# Editing a minibinder against NusB

A tyrosine on a helix of the transcription antitermination protein NusB presented its ring to both the first and second helices of a 78-residue minibinder. The surrounding site was mostly helical, with nonpolar patches interspersed with glutamines and charged residues. All structures described here were predicted, and every binding outcome was computed from their interfaces rather than measured.

Target sequence: MTQQNEKATGGSFAAKRLTRLVAVQALYQASYDEEDLGTILKRCLSESDAILNDEESGGERIGEKPDAQLLSQITQGVTQHRAALEEILAGALSEKFSAGRMEILLKTILLAGVFELHHHAEIPAGVIISDYVDVTHAFFNTKEPGLVNAVLDRLAKALRS

Starting binder: MRFPRDSKMGAFLVRQLVSFAARQYEKYREELGEDDPEDREEAVEAFLRRFFKHLGIDTNSDLAKQLIEEFVEEIARQ

This is the structural model for those sequences.
């Protein structure tokens, strides 16, 4: 019966990646609309629970759930440190890719990645970068995953040297 | 959808985007006030164009095509 508890390691990595996707979704909604982050998080978690547990999707619920602690750390951390994170991001971007001109979704992914690289030193930079590149692939097909990888890799070297 | 080829997570992403789009569309319609049903198709098109542009989603992408289909179904249920 131990295989049914939280010690399933494969589920833990998938849960962290799902958490980063949910965090990005909550954060871009907060940027798009002036709605309160707490309200957005409550709704995103409620919708996540309903979607992942929908029996019409083929029976038993999906085994992965967002990590509530990590979700809170990312969403509150990005919101709390936004000005400083935007400055860090701007320093890593060329003049042509000003943080102020960047569309909401790509900017949100980059800010969440920068936050974790800076504040989650216990998590290997490669894991953080890989997960945010995967999140970027969920939204974009062309240049954006490569951009996210390059910018976060550069910042990881600067922030964790 | 390329979120590690896991169709369950791709469906999750699309459903959350559709839900968010539907709420933003309702706010957009409330700001417009009453209109006749024929103007609703124009309103949907105008809304989606602005929504994708603000998010940075390519309107020709597979994601955008899926979002449009599911969004239209979602607002028809309202």
């Amino acid at each position: 019966m131990t295989q049914q508890n939280e010690k399933a390691t494969g589920g833990s990595f998938a849960a962290k990646r799902l958490t980063r996707l949910v965090a990005v979704q909550a954060l871009y909604q907060a940027s798009y609309d002036e709605e309160d982050l707490g309200t957005i998080l409550k709704r995103c978690l409620s919708e996540s629970d309903a979607i992942l547990n929908d029996e019409e999707s083929g029976g038993e619920r999906i085994g992965e759930k967002p990590d509530a602690q990590l979700l809170s750390q990312i969403t509150q951390g990005v919101t709390q440190h936004r000005a400083a994170l935007e400055e860090i991001l701007a320093g890593a971007l060329s003049e042509k890719f000003s943080a102020g001109r960047m569309e909401i979704l790509l900017k949100t992914i980059l800010l969440a990645g920068v936050f974790e690289l800076h504040h989650h030193a216990e998590i290997p930079a490669g894991v953080i970068i890989s997960d945010y590149v995967d999140v970027t692939h969920a939204f974009f097909n062309t240049k954006e995953p490569g951009l996210v990888n390059a910018v976060l890799d550069r910042l990881a070297k600067a922030l964790r040297s | 959808m390329r979120f590690p080829r896991d169709s369950k997570m791709g469906a999750f992403l699309v459903r959350q985007l559709v839900s968010f789009a539907a709420r933003q569309y309702e706010k957009y319609r409330e700001e417009l006030g009453e209109d006749d049903p024929e103007d609703r198709e124009e309103a949907v098109e105008a809304f989606l164009r602005r929504f994708f542009k603000h998010l940075g989603i390519d309107t020709n992408s597979d994601l955008a095509k899926q979002l449009i289909e599911e969004f239209v179904e979602e607002i028809a249920r309202q």

That tyrosine, target Y32, touched binder F20, Q24, F51, H54 and L55. Nearer the start of the binder's first helix, F12 lay among target L21, V22, S48, I51 and L52. Each candidate was made from, and compared with, the best design so far, called the template. Edits always refer to the binder.

## The first helix and its nonpolar contacts

For L13Q/Q16R, the predicted change in binding was a large decrease. Binder L13 had rested against target A138 and F139, and binder Q16 against target Q25. The candidate could not be placed reliably, so its new contacts were unknown. An amide may have suited the nonpolar patch poorly, or the long, charged arginine may have been hard to accommodate, but the effects could not be separated.

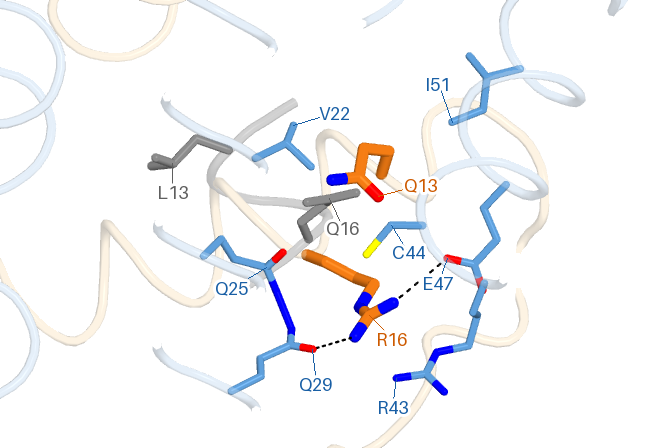
Binder edits Q16R and L13Q with target V22, Q25, Q29, R43, C44, E47 and I51, with old side chains in gray, new ones in orange and target residues in blue. Dashes in these pictures mark polar contacts in a single prediction; some don't hold up in repeat predictions, and the text doesn't count them.

The pair F12Y/G56K was predicted to underperform the template by a wide margin. Binder Y12 kept most of the phenylalanine's neighbours and hydrogen-bonded to the backbone of target C44, but lost target L52. Binder K56 only grazed target E103, and the backbone hydrogen bond between binder H54 and target I104 disappeared. Burying a hydroxyl may have cost more than its new bond returned, although replacing the loop glycine could also have disturbed the nearby backbone.

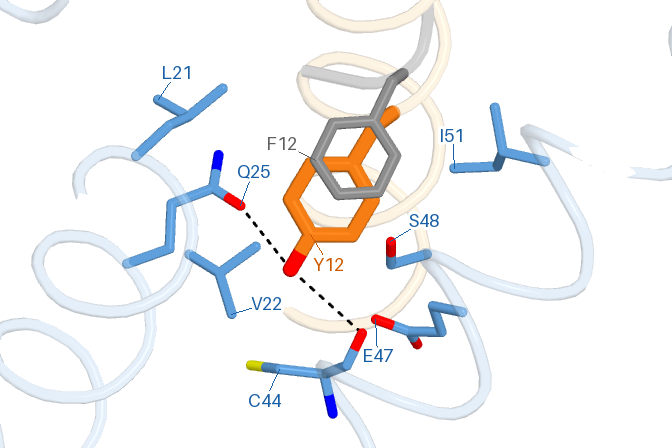
Binder edit F12Y with target L21, V22, Q25, C44, E47, S48 and I51.

F20L/F51M weakened predicted binding. Binder L20 still met target Y28, Q29 and Y32 and also reached D33, whereas binder M51 had little of the contact that F51 had made with target Y32. Binder R23 gained a salt bridge to target E35, and binder S19 lost its hydrogen bond to target E47. Both edits removed a ring from beside target Y32, suggesting that aromatic packing suited this surface.

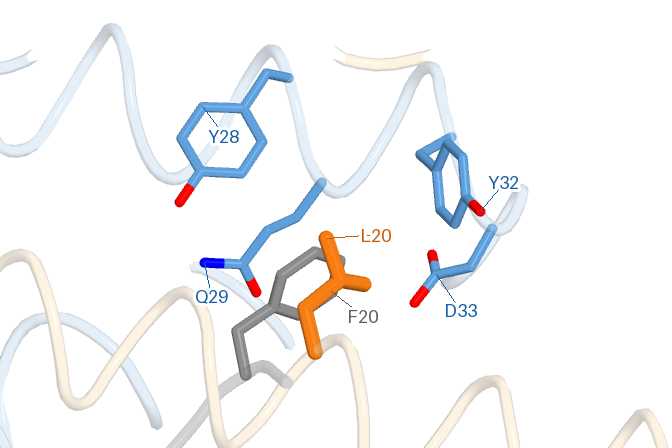
Binder edit F20L with target Y28, Q29, Y32 and D33.

F12W/L63F was expected to make a much looser binder than the template. Binder W12 formed a hydrogen bond to target S48 but no longer touched target L52, while binder F63 lay against target F139 as the leucine had. The backbone bond from binder H54 to target I104 was again lost. Either enlarged side chain may have kept the binder from seating closely.

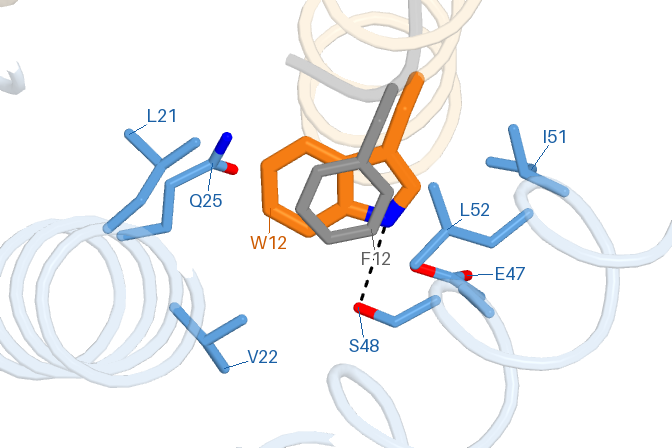
Binder edit F12W with target L21, V22, Q25, E47, S48, I51 and L52.

## The central face and the end of the second helix

For L13V/H54E, the computed change in binding was an increase. Binder V13 retained target A138 and F139 and added L21. Binder E54 behaved like the histidine, touching target Y32 and keeping the backbone bond to target I104. Nearby, binder M9 moved from target L18 toward A138. The compact valine may have fitted the nonpolar patch better, though neither edit was tested alone. Both were carried forward in the new template.

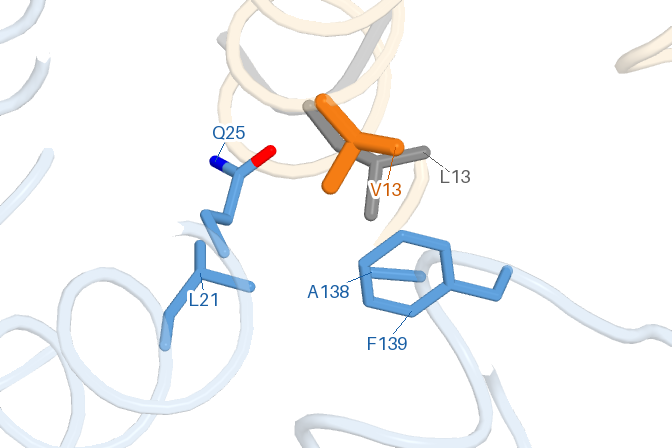
Binder edit L13V with target L21, Q25, A138 and F139.

The set R5Q/F12I/L17H/G56Y fell far short of this template in predicted binding. The binder shifted on the target, and its Q5 lacked the arginine's salt bridge to target D134. Binder I12 kept target S48 and I51 and gained L52, but lost L18, L21 and V22. Binder H17 exchanged packing against target Y28 for a hydrogen bond to Q25. Binder Y56 reached target E103, while binder E54 and L55 both disengaged from target I104. The losses were too widespread to assign to one edit.

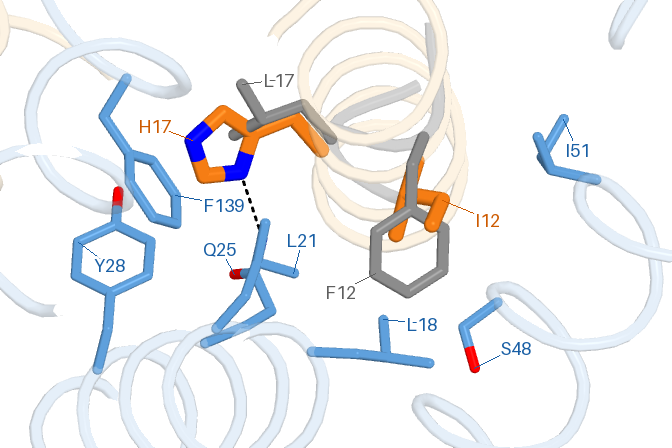
Binder edits F12I and L17H with target L18, L21, Q25, Y28, S48, I51 and F139.

F12E/F20M/K53R/L55V greatly weakened modelled binding, and no dependable arrangement of the complex emerged. In the template, binder F12 had occupied a largely nonpolar patch, F20 had faced the target's tyrosines, and L55 had contacted target Y32, I104 and L105. Binder K53 had only brushed target E103. A carboxylate is costly to remove from water, making E12 a plausible cause, but the edits at binder positions 20 and 55 could also have reduced packing.

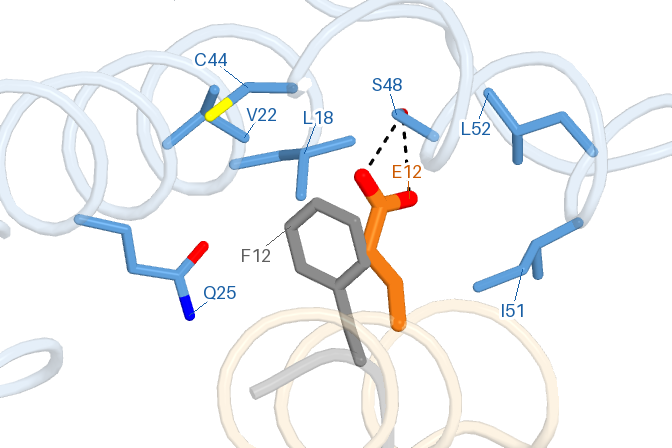
Binder edit F12E with target L18, V22, Q25, C44, S48, I51 and L52.

## The N-terminal loop and the adjoining helix

By prediction, F3Y/K8W/M9E/F20K made the binder far looser than the template. Its position on the target was too uncertain to read new contacts. Binder M9 had lain against target L21 and A138, and binder F20 against target Y28, Q29 and Y32, so charges at these positions probably disrupted nonpolar packing. A contribution from the bulky tryptophan, where binder K8 had met target I62, could not be excluded. Binder F3 had held no consistent contact.

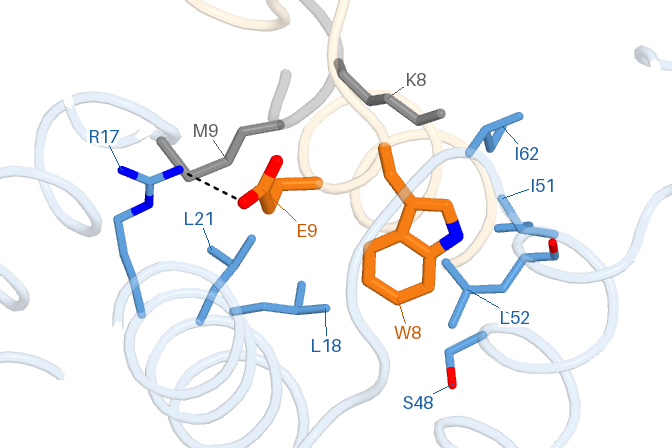
Binder edits K8W and M9E with target R17, L18, L21, S48, I51, L52 and I62.

For F3M/A11K, there was essentially no predicted change in binding. Neither position engaged the target consistently before or after the edits, which probably explained their tolerance. Elsewhere, binder F12 gained contact with target L52, and binder Q16 with target S48 and I51, without evident benefit. The template was retained.

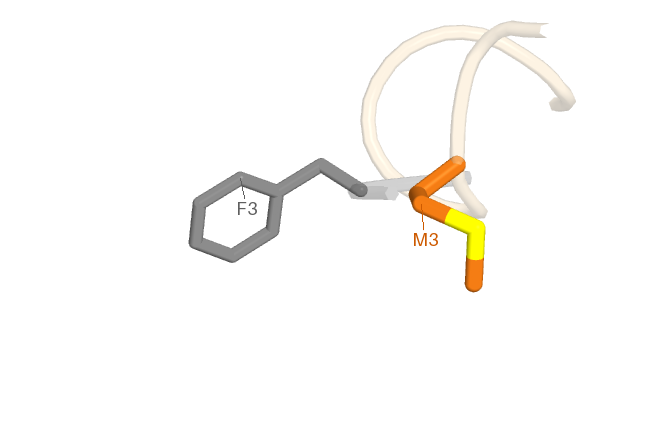
Binder edit F3M, with the old binder laid onto the new pose and no target residue near enough to be drawn.

The set F12L/Q16T/D35G/R40E was predicted to outperform the template. Binder L12 kept target L21, S48 and I51, giving up L18 and V22 while adding E47. Binder Q16 had hydrogen-bonded to the backbone of target C44, whereas T16 bonded to target Q25 and E47 and still packed against Q25. Binder positions 35 and 40 had no stable target contact in either form. The gain came despite the loss of salt bridges from binder R5 and R15 to target D54's and D134's carboxylates, the former paired with R15. Leucine and a short hydroxyl side chain may together have fitted this surface better, although indirect effects of the other edits remained possible. All four entered the template.

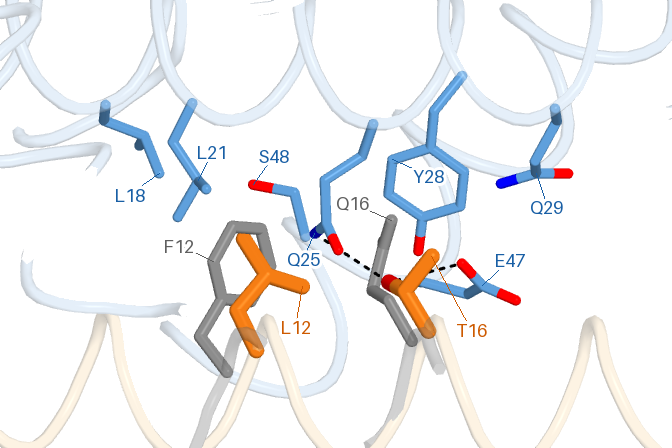
Binder edits F12L and Q16T with target L18, L21, Q25, Y28, Q29, E47 and S48.

R5K/D6E/K8R/L17Y sharply weakened computed binding. Binder positions 5 and 6 had little or no target contact in either form. Binder K8 had packed against target L52, but R8 only skimmed target I51, L52 and E60. Binder Y17 retained target Y28 and F139, while binder L55 and I57 lost their packing against target L105. The larger ring may have wedged that neighbouring region apart, though this was not isolated.

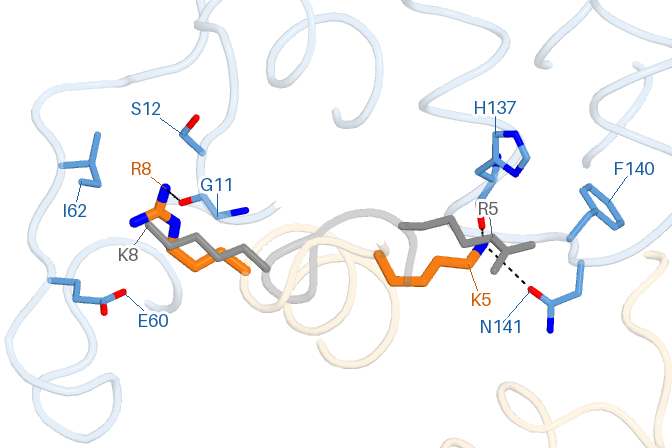
Binder edits K8R and R5K with target G11, S12, E60, I62, H137, F140 and N141.

R2S/F3M was expected to leave the binder neither tighter nor looser. Neither the old nor the new residues held a lasting contact with the target, consistent with a terminus that contributed little to the interface. The edits were not kept.

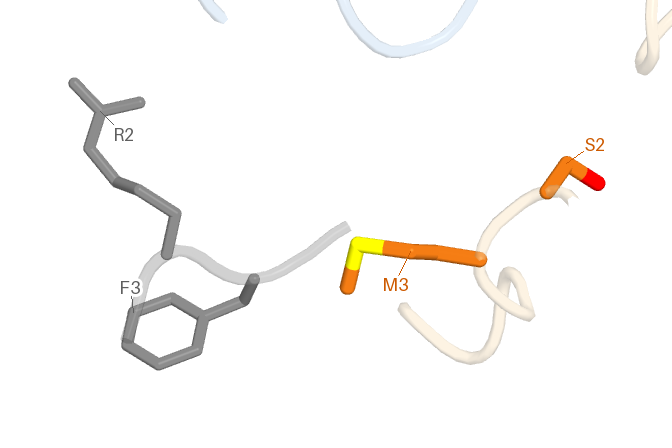
Binder edits F3M and R2S, with the old binder superimposed on the new pose and no target residue within drawing range.

## The tyrosine surface and its polar rim

For P4G/F20L, the modelled change in binding was a decrease. Binder position 4 had no regular target partner as proline or glycine. Binder L20 met target Y28, Q29 and Y32 just as F20 had, although binder Q24 stopped packing against target D33 and binder E54 gained a hydrogen bond to target Y32. These contacts did not clearly explain the result, but leucine may have covered the tyrosines less fully than a flat ring.

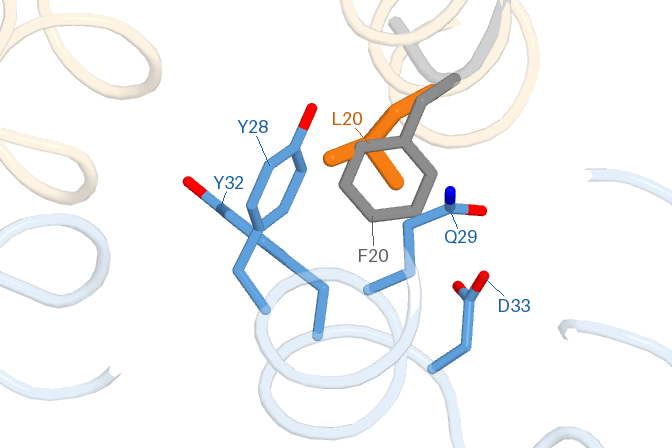
Binder edit F20L beside target Y28, Q29, Y32 and D33.

The set L17F/F20T/R23Q/Q24R substantially underperformed the template in the prediction and gave no trustworthy placement. Binder L17 and F20 had supplied packing against the target's aromatic residues, while binder R23 and Q24 had hydrogen-bonded to target Q29 and D33, respectively. Changing size and polarity along this whole stretch probably spoiled its fit.

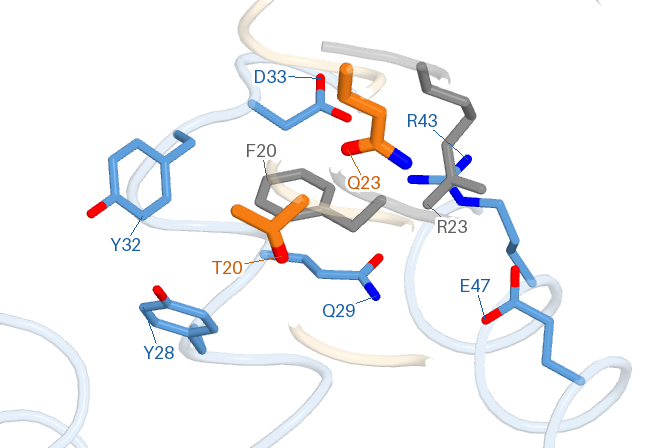
Binder edits R23Q and F20T with target Y28, Q29, Y32, D33, R43 and E47.

F3M/K27Q had no appreciable effect on predicted binding. Binder M3 picked up a contact with target H137, while Q27 gave up the lysine's salt bridge and scarcely reached target D33. That bridge may have been worth little, as is common for solvent-exposed ion pairs, or the changes may have offset each other. The template was unchanged.

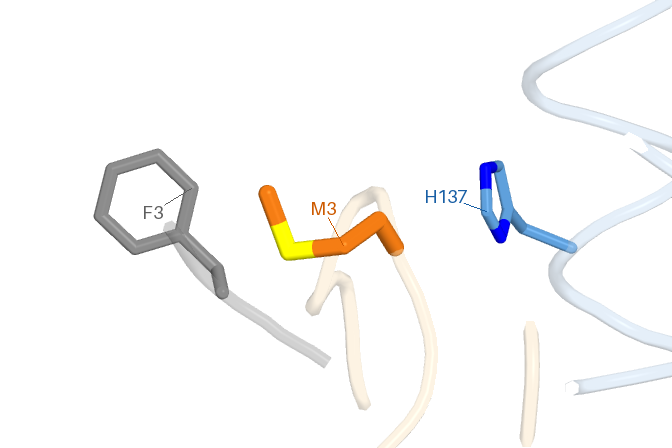
Binder edit F3M with target H137, with the old binder laid onto the new pose.

F3M/F20L was predicted to make a looser binder than the template. Binder M3 only brushed target D134 and H137. Binder L20 again kept the phenylalanine's partners, but binder L17 lost target F139 and binder Q24 lost its packing against target D33. F3M had appeared in three neutral candidates, whereas every candidate with F20L fared worse, so loss of the ring was the likelier cause.

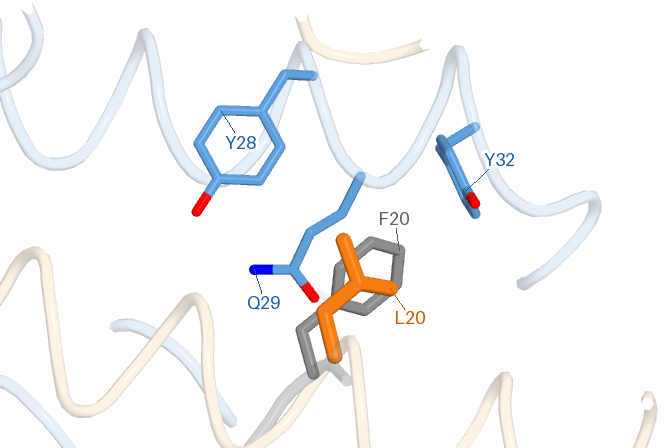
Binder edit F20L with target Y28, Q29 and Y32.

## The whole interface

The best design was the template formed by L13V/H54E followed by F12L/Q16T/D35G/R40E. It was predicted to bind far better than the starting binder, and its interface was modelled with confidence.

Final binder: MRFPRDSKMGALVVRTLVSFAARQYEKYREELGEGDPEDEEEAVEAFLRRFFKELGIDTNSDLAKQLIEEFVEEIARQ

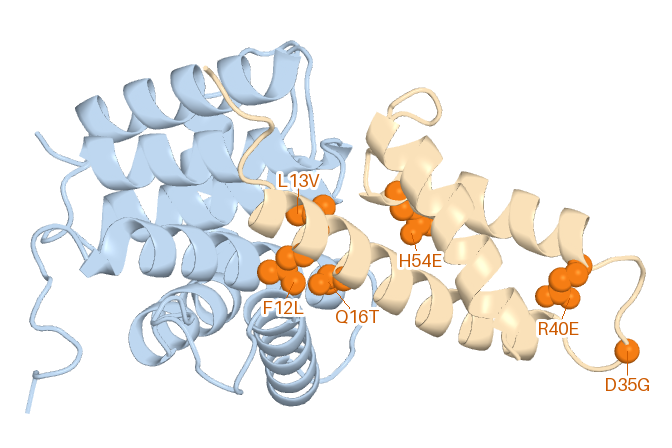
The final complex, with the target in pale blue, the binder in pale orange and side chains that differ from the start as orange spheres.

The predictions favored a nonpolar stripe along the binder's first helix: M9, L12 and V13 around target L21, L17 against target Y28 and F139, and F20 against target Y28, Q29 and Y32. An aromatic ring at binder position 20 was the best-supported preference. Leucine at 12, valine at 13 and threonine at 16 were favored within groups of edits, with binder T16 hydrogen-bonding to target Q25 and E47. Polar binder S19, R23 and Q24 bonded to target E47, Q29 and D33, respectively. Nonpolar binder F51, L55 and I57 covered target Y32, I104 and L105, supported by backbone hydrogen bonds from binder positions 54 and 55.

The predictions disfavored candidates that put charges into the nonpolar stripe, enlarged binder positions 12 or 17, or replaced binder F20 or G56, although each such edit came with others. New hydrogen bonds did not rescue candidates that lost contact with target I104 or L105. Binder positions 2, 3, 11 and 27 appeared the most tolerant of change.